A binder for the MGS-like domain of the carbamoyl phosphate synthase large chain from Sulfurisphaera tokodaii faced a problem of mixed chemistry. The site combined nonpolar side chains with charged groups and exposed backbone, and covering the former risked stripping water from the latter without supplying new partners.

Target sequence: NKIPNKEGIALVYGTTNVEYLKIAAKNLIDYGITVYTLSEASIGIEEKSINDIIELIKNRKVEIVVTDGYLKHIDYEVRRIAVDYNIPIILNGRLGAEVTRAFSHPNVTYYEISEYGAGI

Starting minibinder, 71 residues in two helices: SSRVEELERELARLLRNIKEDLRLNASLLRRSLKEDPNSFKARFFDAYFKAARELIARKRAEIERERERER

The two are predicted to dock like this:
């Protein structure tokens, strides 16, 4: 299974951990999916406005959101709608870089997921 | 503050970030555990937990090395 869906897009934006966010974006681009950043918190790649991003999320085009979690107003809107549309979201640039690097890992088992996430 | 204290604060921040990520993705995580283990969502969480575990382990090892250096 291809993860994320290569016909979808990823949103990567932020202001505090930009170098890690750039790495995450490059990993996703190298994986073969389209990556946009947010004009209001650009990491220096192709930009979309907050309104354009909200529409892309509502149209189920966005597969993943990676940010550094420091933009309270705009970041809150993106986070809220991503949760509502069941889009995976990472709020830490370093984790974002590591996760995107590891996307070609073998299939997970329920045991591994449950063991680490059971407290949710 | 000392180098060890700085590293410990970084670890605490990492742990808080992981907790918040898991909180935001809780509904998706529960659904993916019940559905298809080969789905995108299940593979996302597998990658996430592996990355989180490795970053925590690296930071803990760094703290231990620095503790030995500083006494």
């Amino acid at each position: 299974n291809k993860i994320p869906n290569k016909e979808g897009i990823a949103l990567v934006y932020g202001t505090t951990n930009v170098e890690y966010l750039k790495i995450a974006a490059k990993n996703l681009i190298d994986y073969g999916i389209t990556v946009y950043t947010l004009s209001e918190a650009s990491i220096g790649i192709e930009e979309k406005s907050i309104n354009d991003i909200i529409e892309l999320i509502k149209n189920r085009k966005v597969e993943i959101v990676v940010t550094d979690g420091y933009l309270k107003h705009i970041d809150y809107e993106v986070r809220r709608i991503a949760v509502d549309y069941n889009i995976p979201i990472i709020l830490n640039g370093r984790l974002g870089a590591e996760v995107t690097r590891a996307f070609s890992h073998p299939n997970v088992t329920y045991y591994e997921i449950s063991e680490y996430g059971a407290g949710i | 503050s000392s180098r060890v204290e700085e590293l410990e604060r970084e670890l605490a921040r990492l742990l808080r970030n992981i907790k918040e990520d898991l909180r935001l993705n809780a509904s998706l995580l529960r659904r993916s555990l019940k559905e298809d283990p080969n789905s995108f969502k299940a593979r996302f969480f597998d990658a996430y937990f592996k990355a989180a575990r490795e970053l925590i382990a690296r930071k803990r090892a760094e703290i231990e090395r620095e503790r030995e250096r500083e006494r």

All structures and outcomes were computed, so they describe predicted interface quality without experimental support. Each trial was compared with the incumbent, the best design so far. Residues belong to the binder unless assigned to the target.

## Trial 1: positions 26, 36 and 40

Ala26 to Met, Asp36 to Ile and Phe40 to His probably impaired binding. Phe40 had rested against target Ile3, Pro4 and Pro88, a nonpolar patch that may suit histidine less well, but the variant could not be placed reliably.

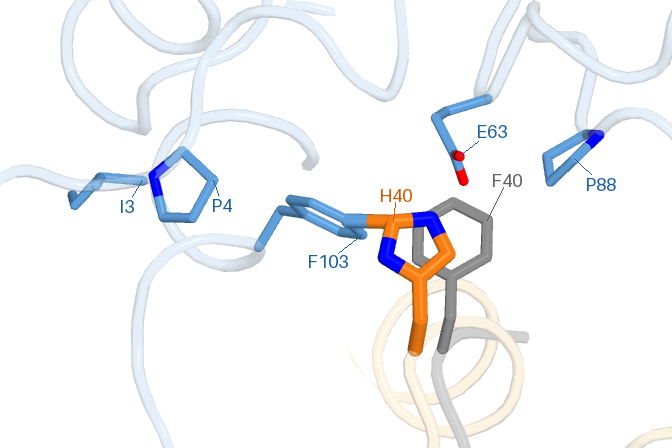
Phe40 to His near target Ile3, Pro4 and Pro88, with the old side chain gray, the new orange and target residues blue. Dashes in these pictures mark polar contacts in a single prediction; the text goes by what most predictions agree on, which may be fewer bonds.

## Trial 2: positions 20, 21 and 58

Introducing Glu20 to Tyr, Asp21 to Trp and Arg58 to Trp decreased predicted affinity. No dependable complex emerged, perhaps because bulky rings displaced both Asp21's hydrogen bond to the target Leu91 backbone and Arg58's salt bridge with target Glu98.

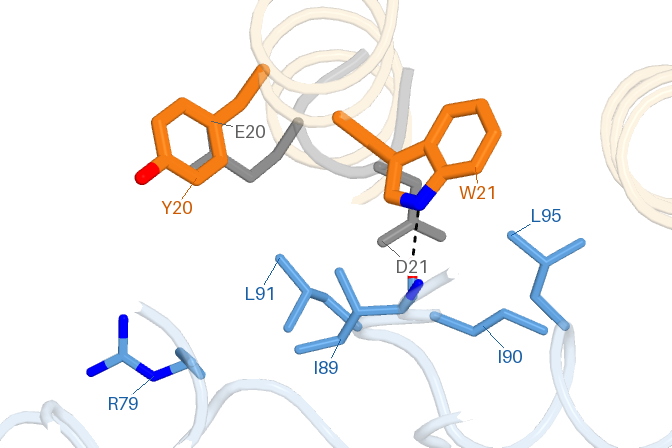
Asp21 to Trp and Glu20 to Tyr near target Ile90 and Leu91.

## Trial 3: positions 49, 52 and 58

According to the prediction, Phe49 to Tyr, Ala52 to Val and Arg58 to Gln made the binder worse at holding the target. Phe49 had contacted target Ile113 and Tyr116, and neutral glutamine could not reproduce Arg58's salt bridge. The variant's uncertain placement left the cause unresolved.

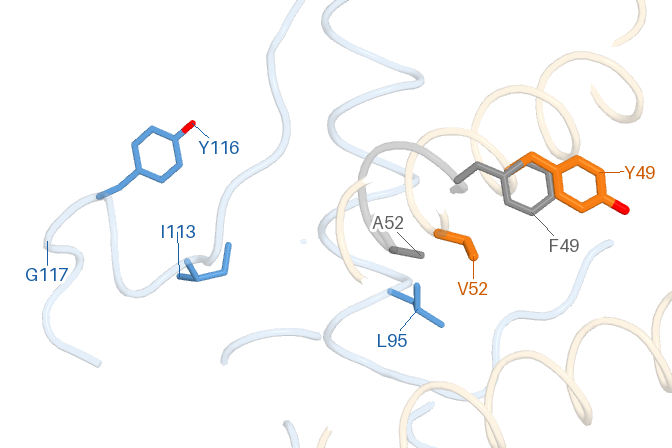
Phe49 to Tyr and Ala52 to Val near target Leu95, Ile113 and Tyr116.

## Trial 4: positions 38 and 71

With Asn38 to Asp and Arg71 to Gln, the binder was computed to be comparable to the incumbent. Neither loop position engaged the target appreciably before or after, and the replacements were dropped.

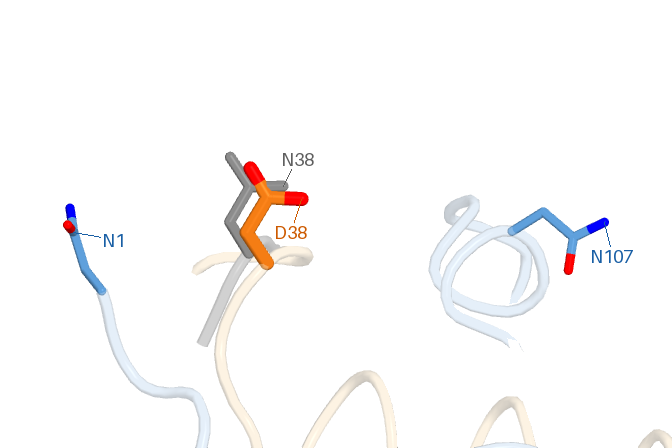
Asn38 to Asp near target Asn1 and Asn107.

## Trial 5: positions 14 and 24

Leu14 to Phe and Leu24 to Ile seemed neutral for modelled binding. Phe14 reached target Asn92 and Leu95, while Ile24 kept target Val83 and Ile89 but traded target Leu91 for Arg79. Both positions apparently tolerated another hydrophobic residue, but the incumbent stayed.

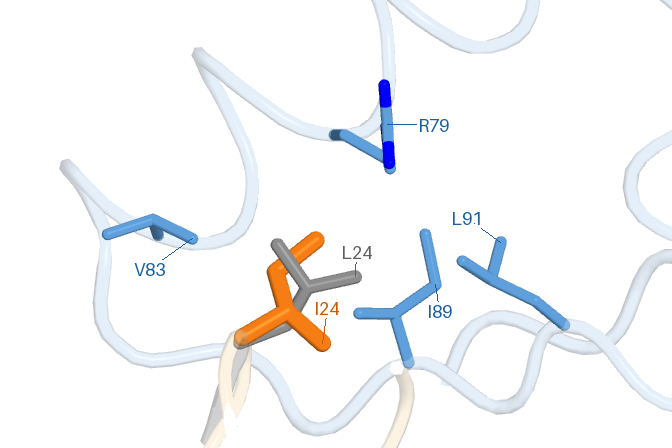
Leu24 to Ile near target Arg79, Val83 and Ile89.

## Trial 6: positions 40, 50 and 55

Phe40 to Arg, Lys50 to Ile and Leu55 to Tyr were predicted to be unfavorable for binding. The complex became indeterminate. Charge at a nonpolar contact was one plausible cause, and a ring where Leu55 had met target Arg94, Leu95 and Glu98 was another.

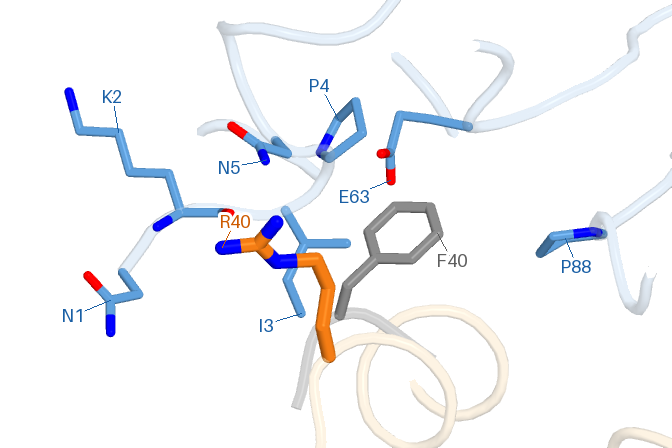
Phe40 to Arg near target Ile3, Pro4 and Glu63.

## Trial 7: positions 28, 30 and 40

Leu28 to Arg, Arg30 to Glu and Phe40 to Val probably weakened binding. Leu28 had lain against target Asn86 and Pro88. Arginine may have fitted poorly there, and valine may have lacked Phe40's reach, but no reliable structure supported either reading.

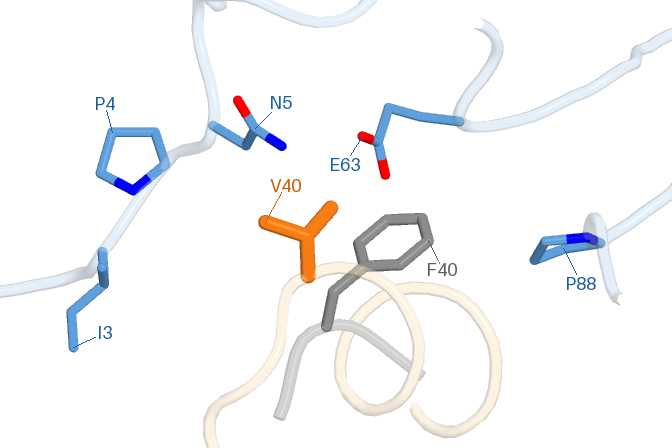
Phe40 to Val near target Ile3, Pro4 and Pro88.

## Trial 8: positions 35, 43 and 46

Introducing Glu35 to Trp, Arg43 to Phe and Asp46 to Lys left predicted affinity about unchanged. Phe43 settled against target Ile3, Phe103 and Tyr110, where arginine had made only glancing contacts, and position 46 switched from target Val108 to Tyr110. Trp35 found no partner. The added packing brought no evident advantage and was not retained.

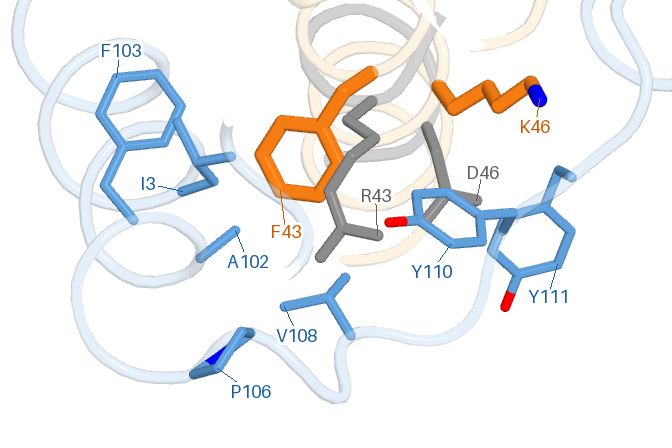
Arg43 to Phe and Asp46 to Lys near target Ile3, Phe103 and Tyr110.

## Trial 9: positions 28, 36 and 47

In the prediction, Leu28 to Phe, Asp36 to Leu and Ala47 to Thr loosened the binder's hold. Ala47 had just grazed target Val99, Ala102 and Phe103. Crowding there or at position 28 was possible, although the variant's geometry remained uncertain.

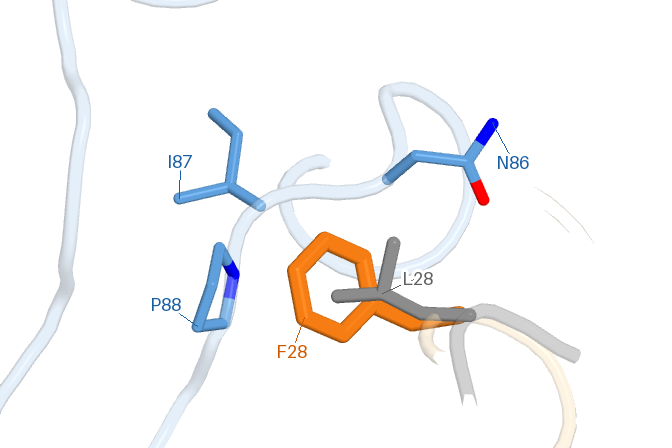
Leu28 to Phe, overlaid on the earlier pose, near target Asn86 and Pro88.

## Trial 10: positions 49, 52 and 55

The binder with Phe49 to Val, Ala52 to Trp and Leu55 to His was a weaker predicted candidate than the incumbent. It adopted no trustworthy orientation. The replacements removed an aromatic contact and put bulk and polarity beside target Leu95, any of which could have contributed.

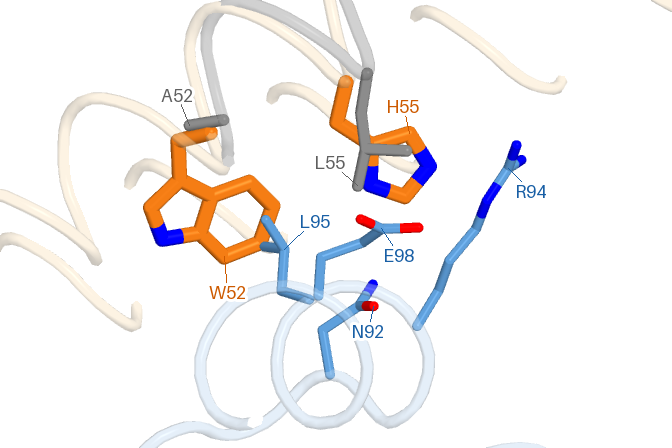
Leu55 to His and Ala52 to Trp, overlaid on the earlier pose, near target Arg94 and Leu95.

## Trial 11: positions 13 and 59

Arg13 to Lys and Lys59 to Leu seemed to help modelled binding greatly. Arg13 had only brushed target Tyr70, whereas Lys13 formed a salt bridge with target Asp68. Leu59 removed a positive charge beside target Arg94, and binder Asn17 gained a hydrogen bond to target Asn92. Better charge complementarity was the likely explanation, though neither replacement was tested alone. Both were carried forward.

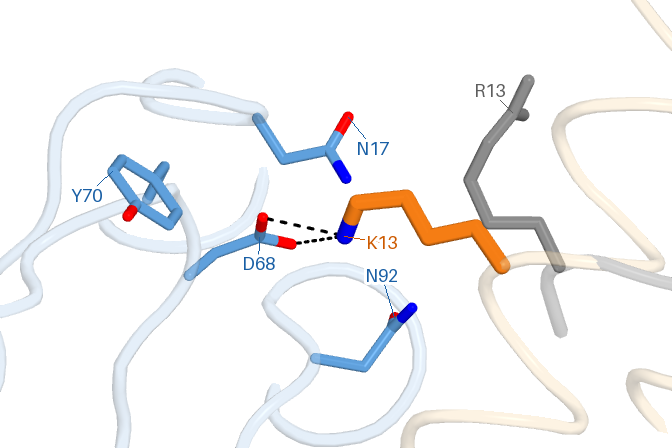
Arg13 to Lys near target Asp68, Tyr70 and Asn92.

## Trial 12: positions 52 and 53

Ala52 to Leu and Arg53 to Met were computed to be strongly unfavorable. Leu52 gained contact with target Leu95 as Ile18 lost it, suggesting competition for space. Met53 also gave up arginine's packing against target Tyr111 and Tyr116 and its hydrogen bond to the latter.

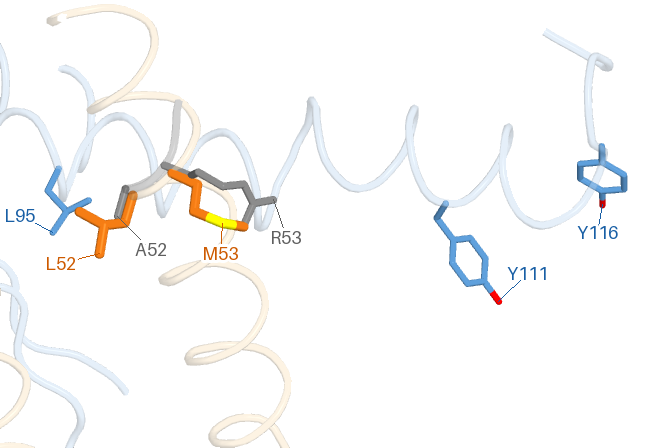
Ala52 to Leu and Arg53 to Met near target Leu95, Tyr111 and Tyr116.

## Trial 13: positions 46 and 55

Asp46 to Leu and Leu55 to Phe probably impaired binding severely. Leucine could not preserve Asp46's hydrogen bond to the target Thr109 backbone. A ring at position 55 again accompanied an unresolved complex, hinting that shape mattered there.

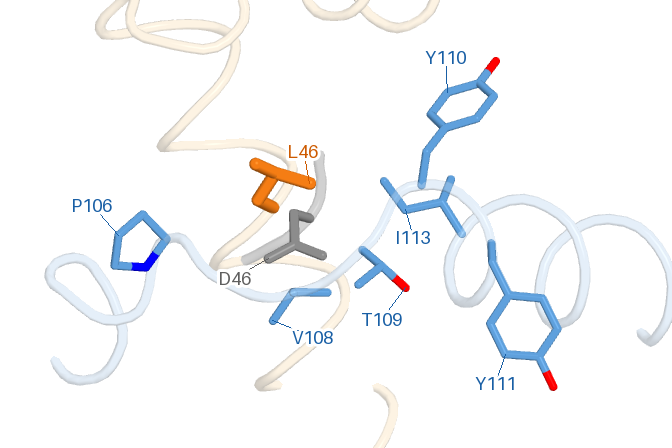
Asp46 to Leu near target Val108 and Thr109.

## Trial 14: positions 27, 28 and 62

Introducing Ser27 to Gly, Leu28 to Ala and Glu62 to His increased predicted affinity. Ala28 still touched target Asn86 and Pro88, and its backbone now hydrogen-bonded to that asparagine, while Arg31's bond to it disappeared. Gly27 skimmed the same residue, and His62 made no lasting contact. Smaller side chains may have let the first helix approach more closely. All three replacements entered the incumbent.

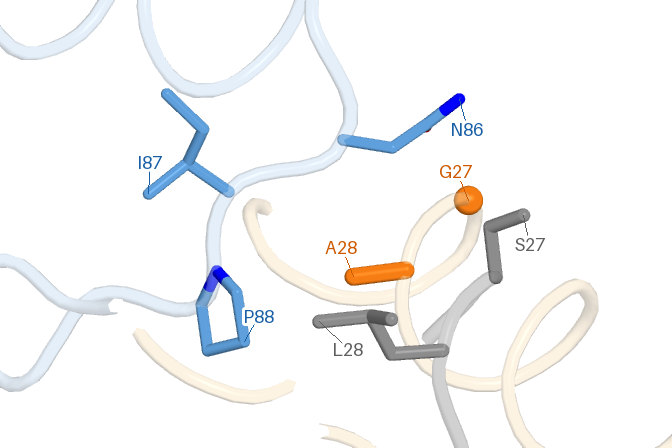
Leu28 to Ala and Ser27 to Gly near target Asn86 and Pro88.

## Trial 15: positions 18, 29 and 43

According to the prediction, Ile18 to Val, Leu29 to Tyr and Arg43 to Lys made the binder far worse at holding the target. Only Arg43 had made a firm contact, a hydrogen bond to the target Lys2 backbone. With no credible placement of the variant, the contacts did not explain the loss.

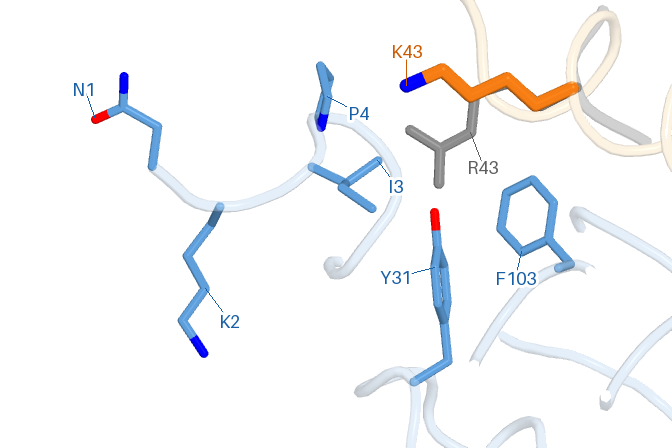
Arg43 to Lys near target Lys2 and Phe103.

## Trial 16: positions 14, 25 and 27

With Leu14 to Phe, Asn25 to His and Gly27 to Glu, the binder was predicted to be far weaker than the incumbent. Its orientation was undetermined. Because Phe14 had been tolerated earlier, the likelier causes were disruption of Asn25's hydrogen bond to the target Ile89 backbone or added bulk beside target Asn86.

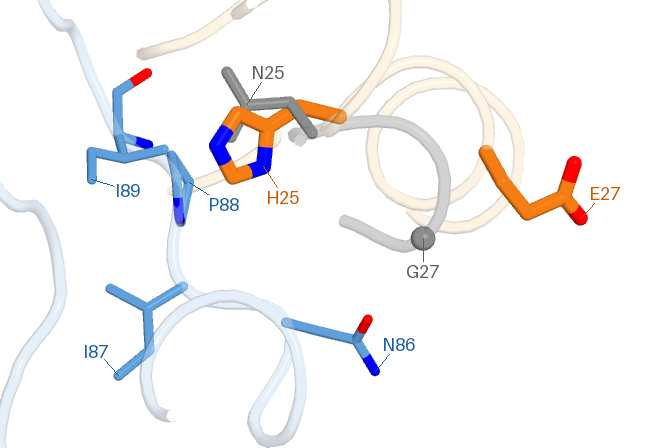
Asn25 to His and Gly27 to Glu, overlaid on the earlier pose, near target Asn86 and Ile89.

## Trial 17: positions 31, 41 and 43

Arg31 to Gln, Lys41 to Arg and Arg43 to Lys appeared neutral in the model and were not kept. Gln31 largely withdrew from target Asn86, while Arg41 bonded to that residue's backbone. Lys43 preserved the hydrogen bond to target Lys2, making it an unlikely sole cause of the loss in trial 15.

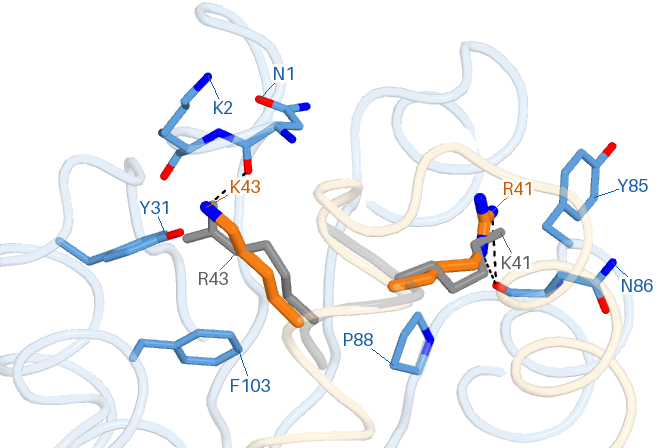
Arg43 to Lys and Lys41 to Arg near target Lys2, Asn86 and Pro88.

## Trial 18: positions 2 and 41

Ser2 to Thr and Lys41 to Arg were unfavorable for predicted binding. Arg41 kept lysine's contact with target Pro88 and again bonded to the target Asn86 backbone, while position 2 stayed unengaged. These contacts did not account for the decline.

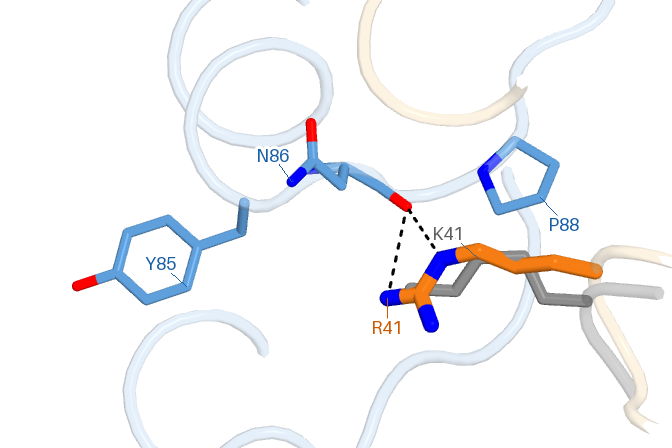
Lys41 to Arg near target Asn86 and Pro88.

## Trial 19: positions 24, 38 and 47

Leu24 to Tyr, Asn38 to Lys and Ala47 to Leu probably weakened binding greatly. Tyr24 added a hydrogen bond to target Arg79, Leu47 pressed against target Ala102 and Phe103, and Lys38 stayed free. However, the binder shifted and its Asn17 lost the hydrogen bond to target Asn92, suggesting that local bulk had disturbed the wider fit.

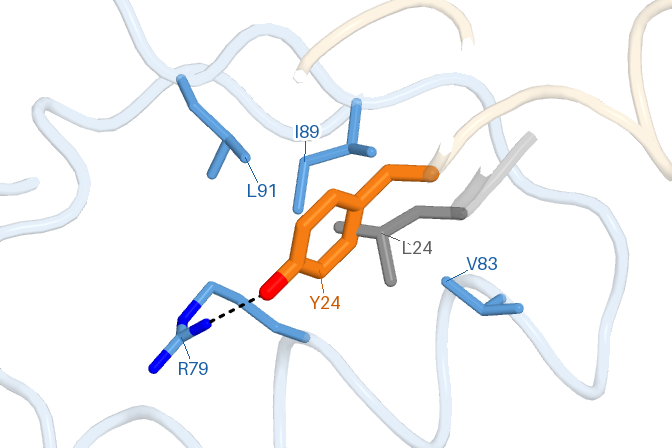
Leu24 to Tyr near target Arg79, Val83, Ile89 and Leu91.

## The resulting design

The best design came from trial 14 and was predicted to be far better than the start. It carried Arg13 to Lys, Ser27 to Gly, Leu28 to Ala, Lys59 to Leu and Glu62 to His.

Final sequence: SSRVEELERELAKLLRNIKEDLRLNAGALRRSLKEDPNSFKARFFDAYFKAARELIARLRAHIERERERER

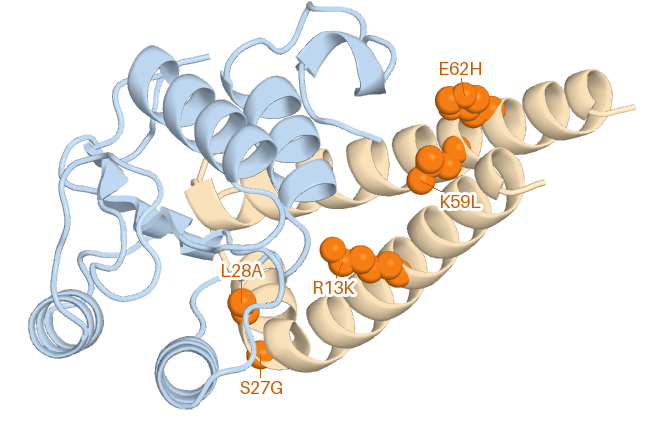
The final complex, with the target pale blue, the binder pale orange and side chains differing from the start as orange spheres.

The predictions favored a hydrophobic center, with aromatic Phe40, Phe44 and Tyr48 covering target Ile64, Pro88, Ile90 and Val99, flanked by nonpolar residues at positions 14, 24 and 55. Short polar side chains supplied hydrogen bonds, from Asp21 and Asn25 to the target backbone and from binder Asn17 to target Asn92. Complementary charges completed the interface: Glu10, Lys13 and Arg58 paired with target Arg94, Asp68 and Glu98, respectively, while position 59 was neutral.

The predictions also favored small residues at positions 27, 28, 47 and 52. They disfavored designs that enlarged those residues, replaced Phe40, put a ring at position 55, or gave up Asp21, Asn25, Arg53 or Arg58. Because replacements came in groups, each of these preferences remained an inference.